How does a protein grip a surface where lysines and glutamates, which favor water, lie right beside greasy valines and isoleucines? That was the problem posed by a site made largely of strands and loops on the CRISPR-associated endonuclease Cas1 of Mycoplasmopsis synoviae. Every structure and outcome described here was computed, and none was measured.

The target sequence was: MAKKVVEIKETEYLFFYLNSLIVKKENNKIVLPLSNIDTILISNPYCTISVPLINAIVSNNINLIICNKDFEPNVQLLSIIPNFDTFKT

The starting binder, a nanobody, was: QVQLVESGGGLVQAGGSLRLACIASGRTSSINVMAWFRQAPGKEREFVAAIYWFGGVAYYGESVKGRFTISRDNAKNTVYLQMNRLKPEDTAVYFCAATDRDDIDDFDESDFDFWGQGTQVTVSS

Predicted complex (target, then binder):
Amino acid sequence: MAKKVVEIKETEYLFFYLNSLIVKKENNKIVLPLSNIDTILISNPYCTISVPLINAIVSNNINLIICNKDFEPNVQLLSIIPNFDTFKT
Amino acid sequence: QVQLVESGGGLVQAGGSLRLACIASGRTSSINVMAWFRQAPGKEREFVAAIYWFGGVAYYGESVKGRFTISRDNAKNTVYLQMNRLKPEDTAVYFCAATDRDDIDDFDESDFDFWGQGTQVTVSS
Repeated sequence: MAKKVVEIKETEYLFFYLNSLIVKKENNKIVLPLSNIDTILISNPYCTISVPLINAIVSNNINLIICNKDFEPNVQLLSIIPNFDTFKT
Repeated sequence: QVQLVESGGGLVQAGGSLRLACIASGRTSSINVMAWFRQAPGKEREFVAAIYWFGGVAYYGESVKGRFTISRDNAKNTVYLQMNRLKPEDTAVYFCAATDRDDIDDFDESDFDFWGQGTQVTVSS
């Protein structure tokens, strides 16, 4: 299954539910399964993103890139490596 | 009930750029998603990019990641595909497609009800 790049250009709210990215704007909702996504680019600097979604993005090995208020790429999400649990065993 | 007309195809050297346009007419209020597909000789039709008509979410195939940008102009009922850093592998007939469905997750060609005639893009080395 080919994974895809998703660009969020105009939406207000980004949520996680049932292993999916939920993109909500006013009364409209778009559901995007995370298993089909390679990269999420948030090019609208006024979006809200939930903490559960951030963790799900990391768990699915998805690249998250966020633009600043000048619409330039500014932030990339990087996971904290969970080597600490392996070391303790 | 929806007619789609592509334009902007042509011949371009590798590394160049082209901008495709797709103008929708007819019952355009029923459109939820518009997309671009392409078909190279001897290959199956491949998803390139899609955009939700309301909400501005764009979706791209992995093969065009970082090189192609889809956008829309609702006032003109037009969707654009900006193609940058073109490669010979991008040579294909590019088709505009539309659907009123809201349950698309794979962007398979069978999910789209309306199709344009296609426009040829040829990238020379």

Numbering ran sequentially along each chain, with no antibody scheme. The starting design could not be placed on the target with confidence.

The first mutant had tryptophan in place of Val57 and asparagine in place of Ala58, both in CDR2, and its predicted affinity was lower. Neither it nor its parent had a reliable pose, so contacts offered no explanation.

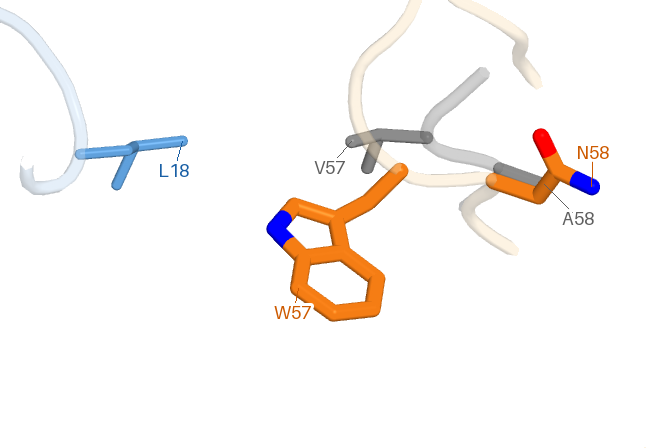
Positions 57 and 58 with target Leu18, the old binder laid onto the new pose; old side chains are gray, new ones orange and target residues blue. Here and below, any dashes link polar atoms that lie close in one sampled model; the description keeps to bonds found in a majority of the models.

Isoleucine in place of Gly55 in CDR2, with threonine in place of Asp100 in CDR3, was predicted to strengthen binding greatly. A confident pose appeared, with Ile55 against the target's Glu12, Val23, Lys24, Lys25, Asn28 and Ile30. It plausibly supplied a hydrophobic anchor that glycine could not, although Thr100, with no consistent contact, may have helped indirectly. This became the working design.

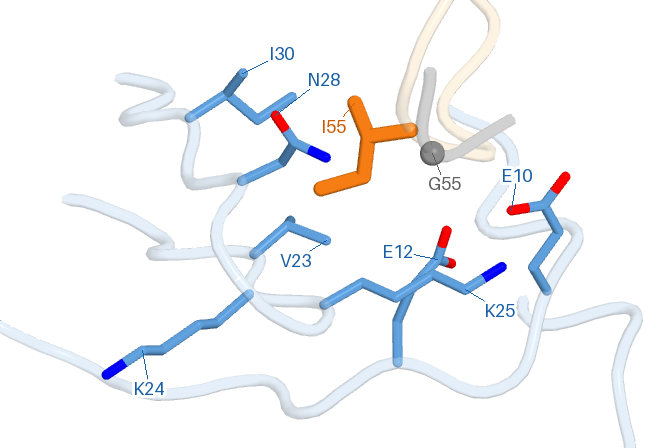
Isoleucine in place of Gly55, with target Glu10, Glu12, Val23, Lys24, Lys25, Asn28 and Ile30.

With valine in place of Ala58 and glutamate in place of Asp105 in CDR3, predicted affinity fell sharply. Valine kept alanine's backbone hydrogen bond to target Glu7 and added packing on Glu7 and Lys9, while Glu105 reached target Pro33 and Asn36. However, the binder's Ile51 left Lys9, and its Tyr60 lost both packing on target Val5 and a hydrogen bond to Glu7.

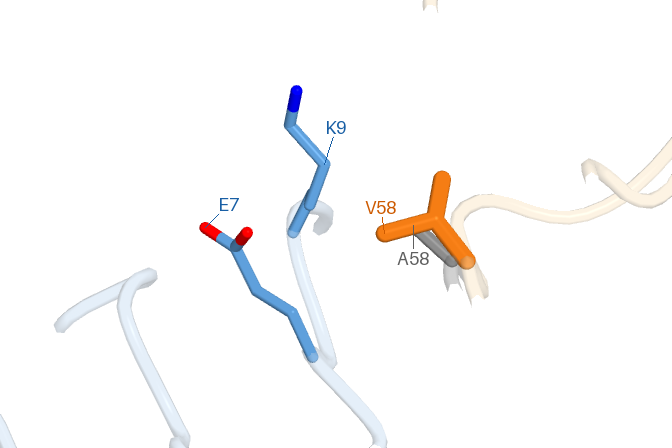
Valine in place of Ala58, with target Glu7 and Lys9.

Valine in place of Ala58 came again, now with glutamate in place of Asp106, and predicted binding was much weaker. Glu106 stayed on target Met1 and gained a hydrogen bond with Lys4, but the same Ile51 and Tyr60 contacts vanished. The repetition suggested that the shared valine was disturbing its neighbors.

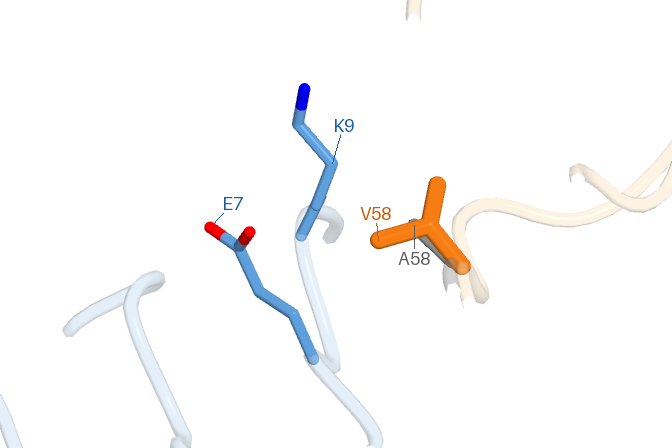
Valine in place of Ala58 in the Glu106 mutant, with target Glu7 and Lys9.

Next came valine in place of Ile55 and serine in place of Asp108, and predicted affinity decreased. Position 108 had no lasting contact either way. Valine, one carbon shorter, retained only target Asn28 and Ile30, so it probably filled the patch less well. The binder's Phe54 also lost its backbone hydrogen bond to Asn28.

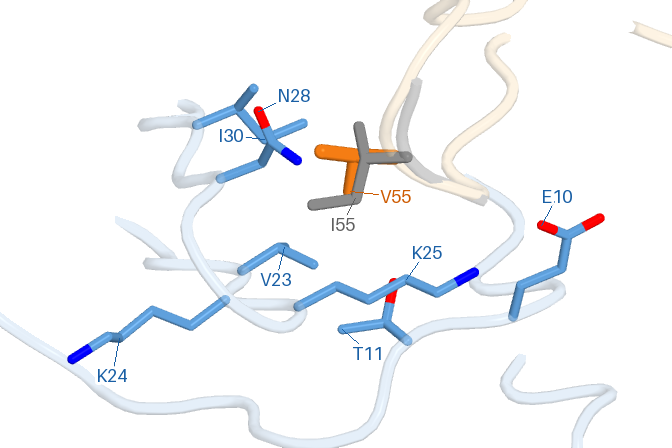
Valine in place of Ile55, with target residues including Val23, Lys25, Asn28 and Ile30.

Lysine in place of Tyr52 and serine in place of Gly56, both in CDR2, were predicted to weaken binding greatly. Lysine still lay against target Ile30, but brought a charge to a hydrophobic neighbor. Serine kept the backbone pairing with target Lys9 yet lost glycine's hydrogen bonds to Glu10 and Glu12. Either substitution could have been responsible.

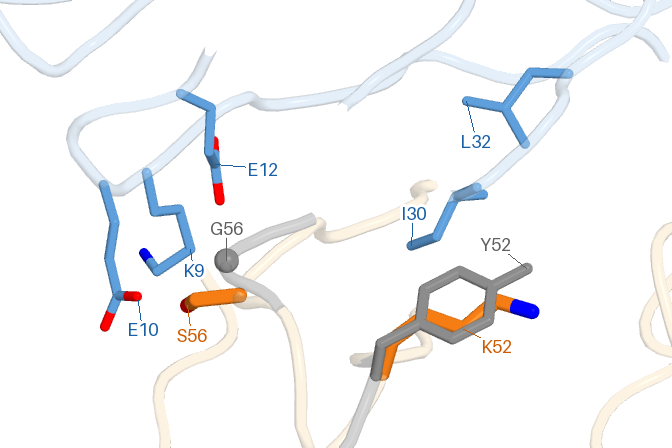
Serine in place of Gly56 and lysine in place of Tyr52, with target Lys9, Glu10, Glu12, Ile30 and Leu32.

For tyrosine in place of Phe54 with lysine in place of Gly56, predicted affinity was far lower. No reliable pose remained. Lysine might seem a natural partner for the target's Glu10 and Glu12, but glycine had bound them through its backbone, perhaps leaving no room for a side chain.

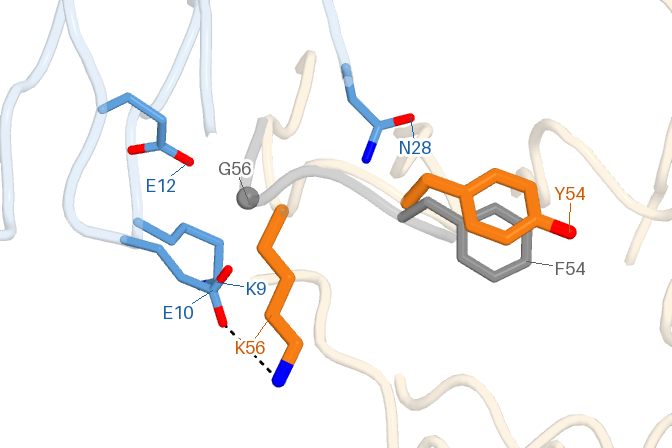
Lysine in place of Gly56 and tyrosine in place of Phe54, with target Lys9, Glu10, Glu12 and Asn28.

With tryptophan in place of Tyr52 and proline in place of Asp105, predicted affinity rose. Tyrosine had packed against target Ile30, whereas the broader indole covered Leu32 too, and the binder's Val57 gained target Ile8. Proline made no persistent contact, so added hydrophobic burial was the likelier explanation. Both substitutions entered the working design.

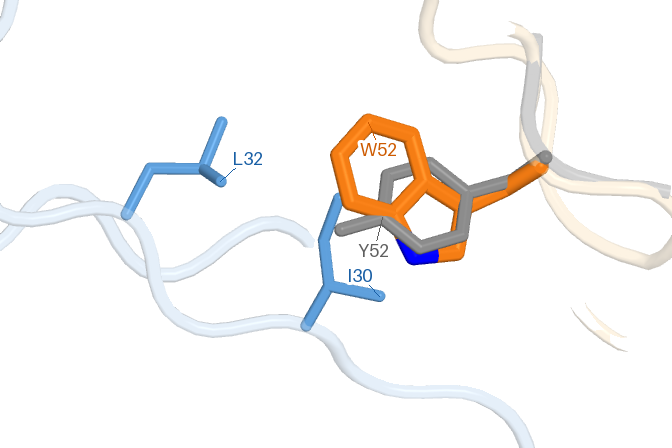
Tryptophan in place of Tyr52, with target Ile30 and Leu32.

Phenylalanine in place of both Trp52 and Ile55 left predicted binding essentially unchanged. Phe52 still covered target Ile30 and Leu32, while Phe55 traded Glu12 and Lys24 for Lys29. The binder's Phe54 gained contacts with target Lys25 as Ile51 and Gly56 lost theirs with Lys9. Gains and losses seemed to balance, and the working design stood.

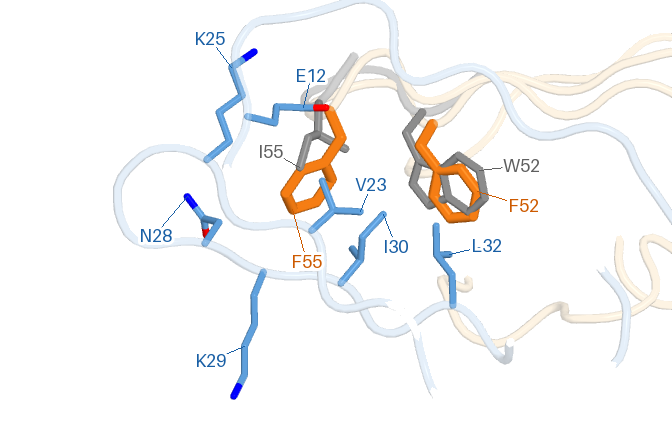
Phenylalanine in place of Ile55 and Trp52, with target residues including Val23, Lys29, Ile30 and Leu32.

Tryptophan in place of Gly56, with phenylalanine in place of Tyr59 in CDR2, made predicted affinity fall steeply. Phe59 kept tyrosine's contacts with target Lys4, Val6 and Leu32. Trp56 rested on target Lys9 and Glu10 but, like serine, gave up the hydrogen bonds to Glu10 and Glu12, which made it the stronger suspect.

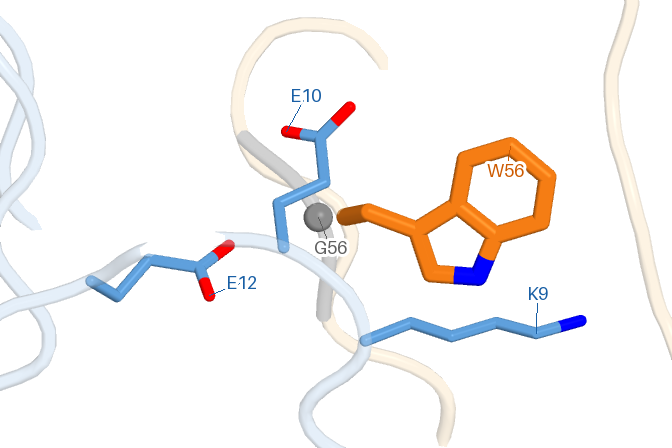
Tryptophan in place of Gly56, with target Lys9, Glu10 and Glu12.

When the binder had leucine in place of Phe54 and tryptophan in place of Ala58, predicted binding was far weaker. Leu54 only grazed target Asn28, losing the hydrogen bond. Trp58 leaned on target Lys9, and the Ile51 and Tyr60 contacts lost with valine disappeared again.

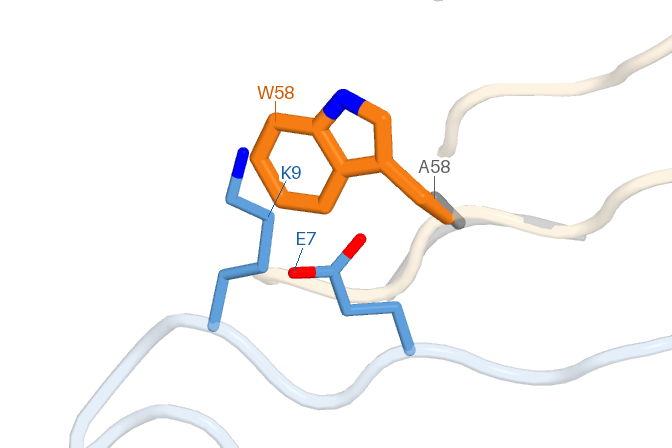
Tryptophan in place of Ala58, with target Glu7 and Lys9.

Leucine in place of Ala58 with glycine in place of Asp106 left predicted affinity about level. Position 106 was marginal before and after. Leucine packed against target Glu7 and Lys9, and although Ile51, Ile55 and Tyr60 of the binder each lost some packing, Tyr60's hydrogen bond to Glu7 survived. Bulk at 58 could thus be tolerated, but the working design was retained.

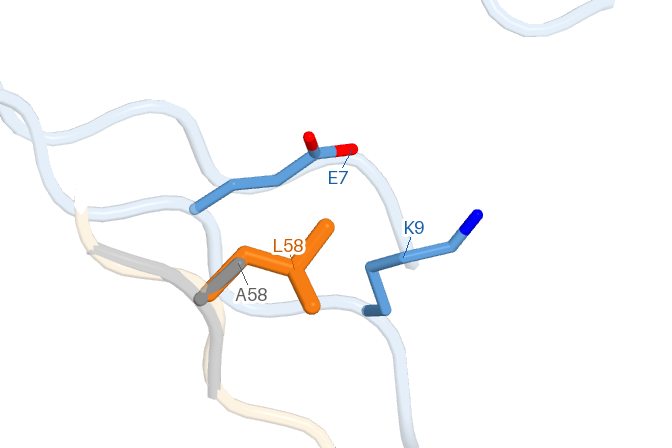
Leucine in place of Ala58, with target Glu7 and Lys9.

With alanine in place of Ile55 and aspartate in place of Tyr59, predicted affinity decreased greatly. The confident pose was gone. Alanine removed most of the presumed anchor, and aspartate put a charge where a ring had met target Val6 and Leu32; either could have been costly.

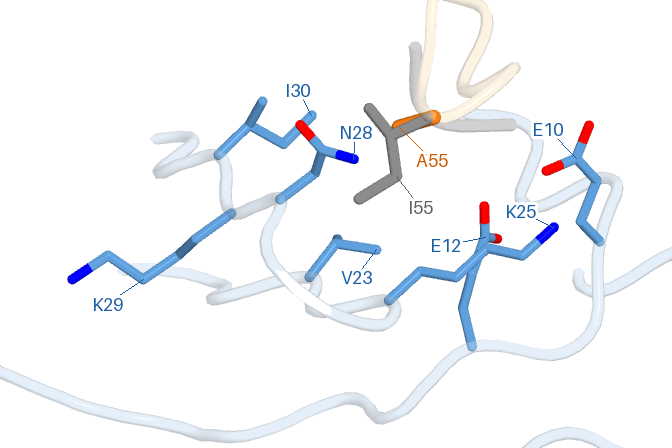
Alanine in place of Ile55, the mutant laid onto the earlier pose, with target residues including Val23, Lys25 and Ile30.

Leucine in place of Tyr59 and glutamate in place of Pro105 were predicted to strengthen binding. Of tyrosine's partners on the target, Lys4, Val6 and Leu32, leucine kept only Val6, and Glu105 merely brushed target Asn36. These contacts did not explain the gain. The mutant became the working design.

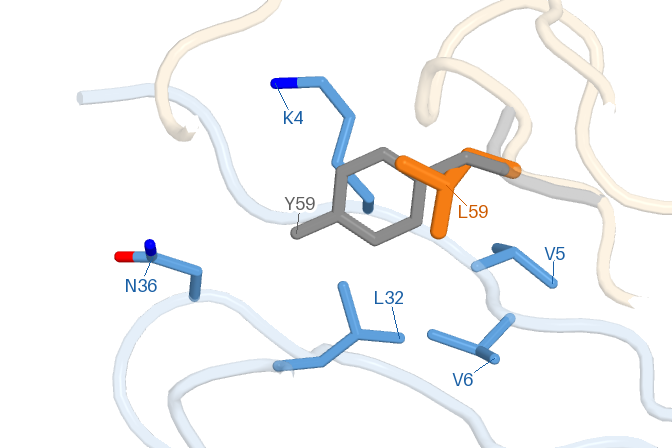
Leucine in place of Tyr59, with target Lys4, Val5, Val6, Leu32 and Asn36.

For lysine in place of Ile55 and methionine in place of Ala58, predicted affinity was lower. Lys55 formed a salt bridge with target Glu12 and touched Ile30, but left Val23, Lys24 and Lys25, and the binder's Gly56 lost its bond to Glu12. Met58 packed against target Glu7 and Lys9 as the binder's Ile51 withdrew. The salt bridge apparently did not repay these losses.

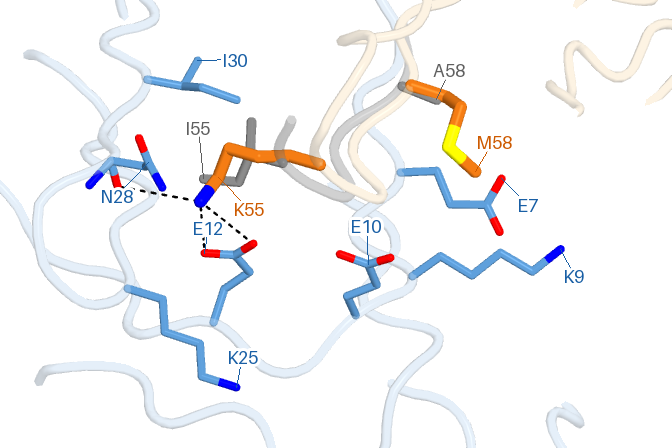
Lysine in place of Ile55 and methionine in place of Ala58, with target residues including Glu7, Lys9 and Glu12.

With tryptophan in place of Phe54 and tyrosine in place of Ala58, predicted affinity fell. Trp54 exchanged the hydrogen bond to target Asn28 for packing, and the binder's Ile55 lost Asn28 and Lys24. Tyr58 took up target Lys9, again seemingly at Ile51's expense.

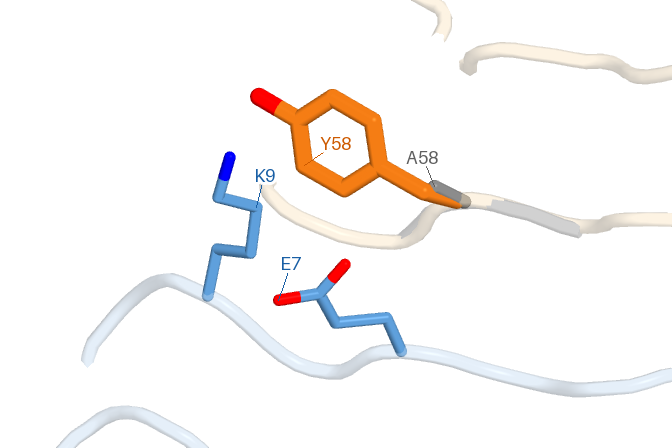
Tyrosine in place of Ala58, with target Glu7 and Lys9.

The best design overall was therefore the one carrying Trp52, Ile55, Leu59, Thr100 and Glu105, with a confident interface and far stronger predicted binding than the start.

Its sequence was: QVQLVESGGGLVQAGGSLRLACIASGRTSSINVMAWFRQAPGKEREFVAAIWWFIGVALYGESVKGRFTISRDNAKNTVYLQMNRLKPEDTAVYFCAATTRDDIEDFDESDFDFWGQGTQVTVSS

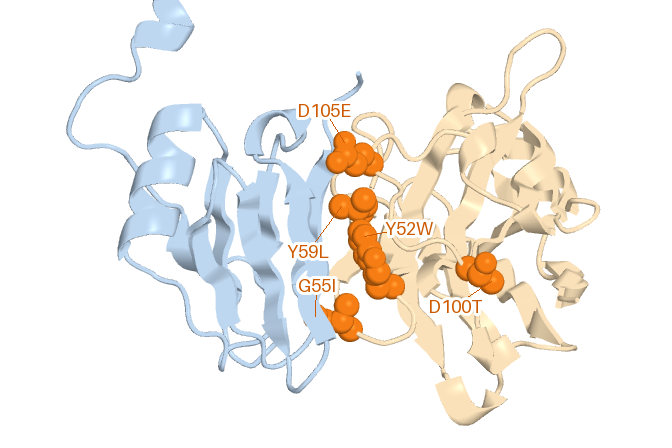
The final complex, target pale blue and binder pale orange, with side chains that differ from the start as orange spheres.

So what did this target want? The predictions favored an interface carried by CDR2 and nearby framework, with little from CDR3. The binder's Gly56, Ala58 and Tyr60 paired backbone to backbone with target Lys9, Glu7 and Val5, as strands do in a sheet. Framework Lys65 and Arg72 added salt bridges to target Asp38 and Glu10.

Around that pairing, the predictions favored a sizable hydrophobe at binder position 55, isoleucine or phenylalanine, near target Val23, and an aromatic ring at 52 spanning target Ile30 and Leu32. They favored leucine at 59 against target Val6, keeping Phe54 by target Asn28, glycine at 56, and alanine at 58, where larger residues at best broke even.

Since substitutions came in pairs, these preferences remained inferences. The things to avoid appeared to be shrinking position 55, placing charge at 52, 55 or 59, and adding side chains at 56 or 58 that cost existing hydrogen bonds.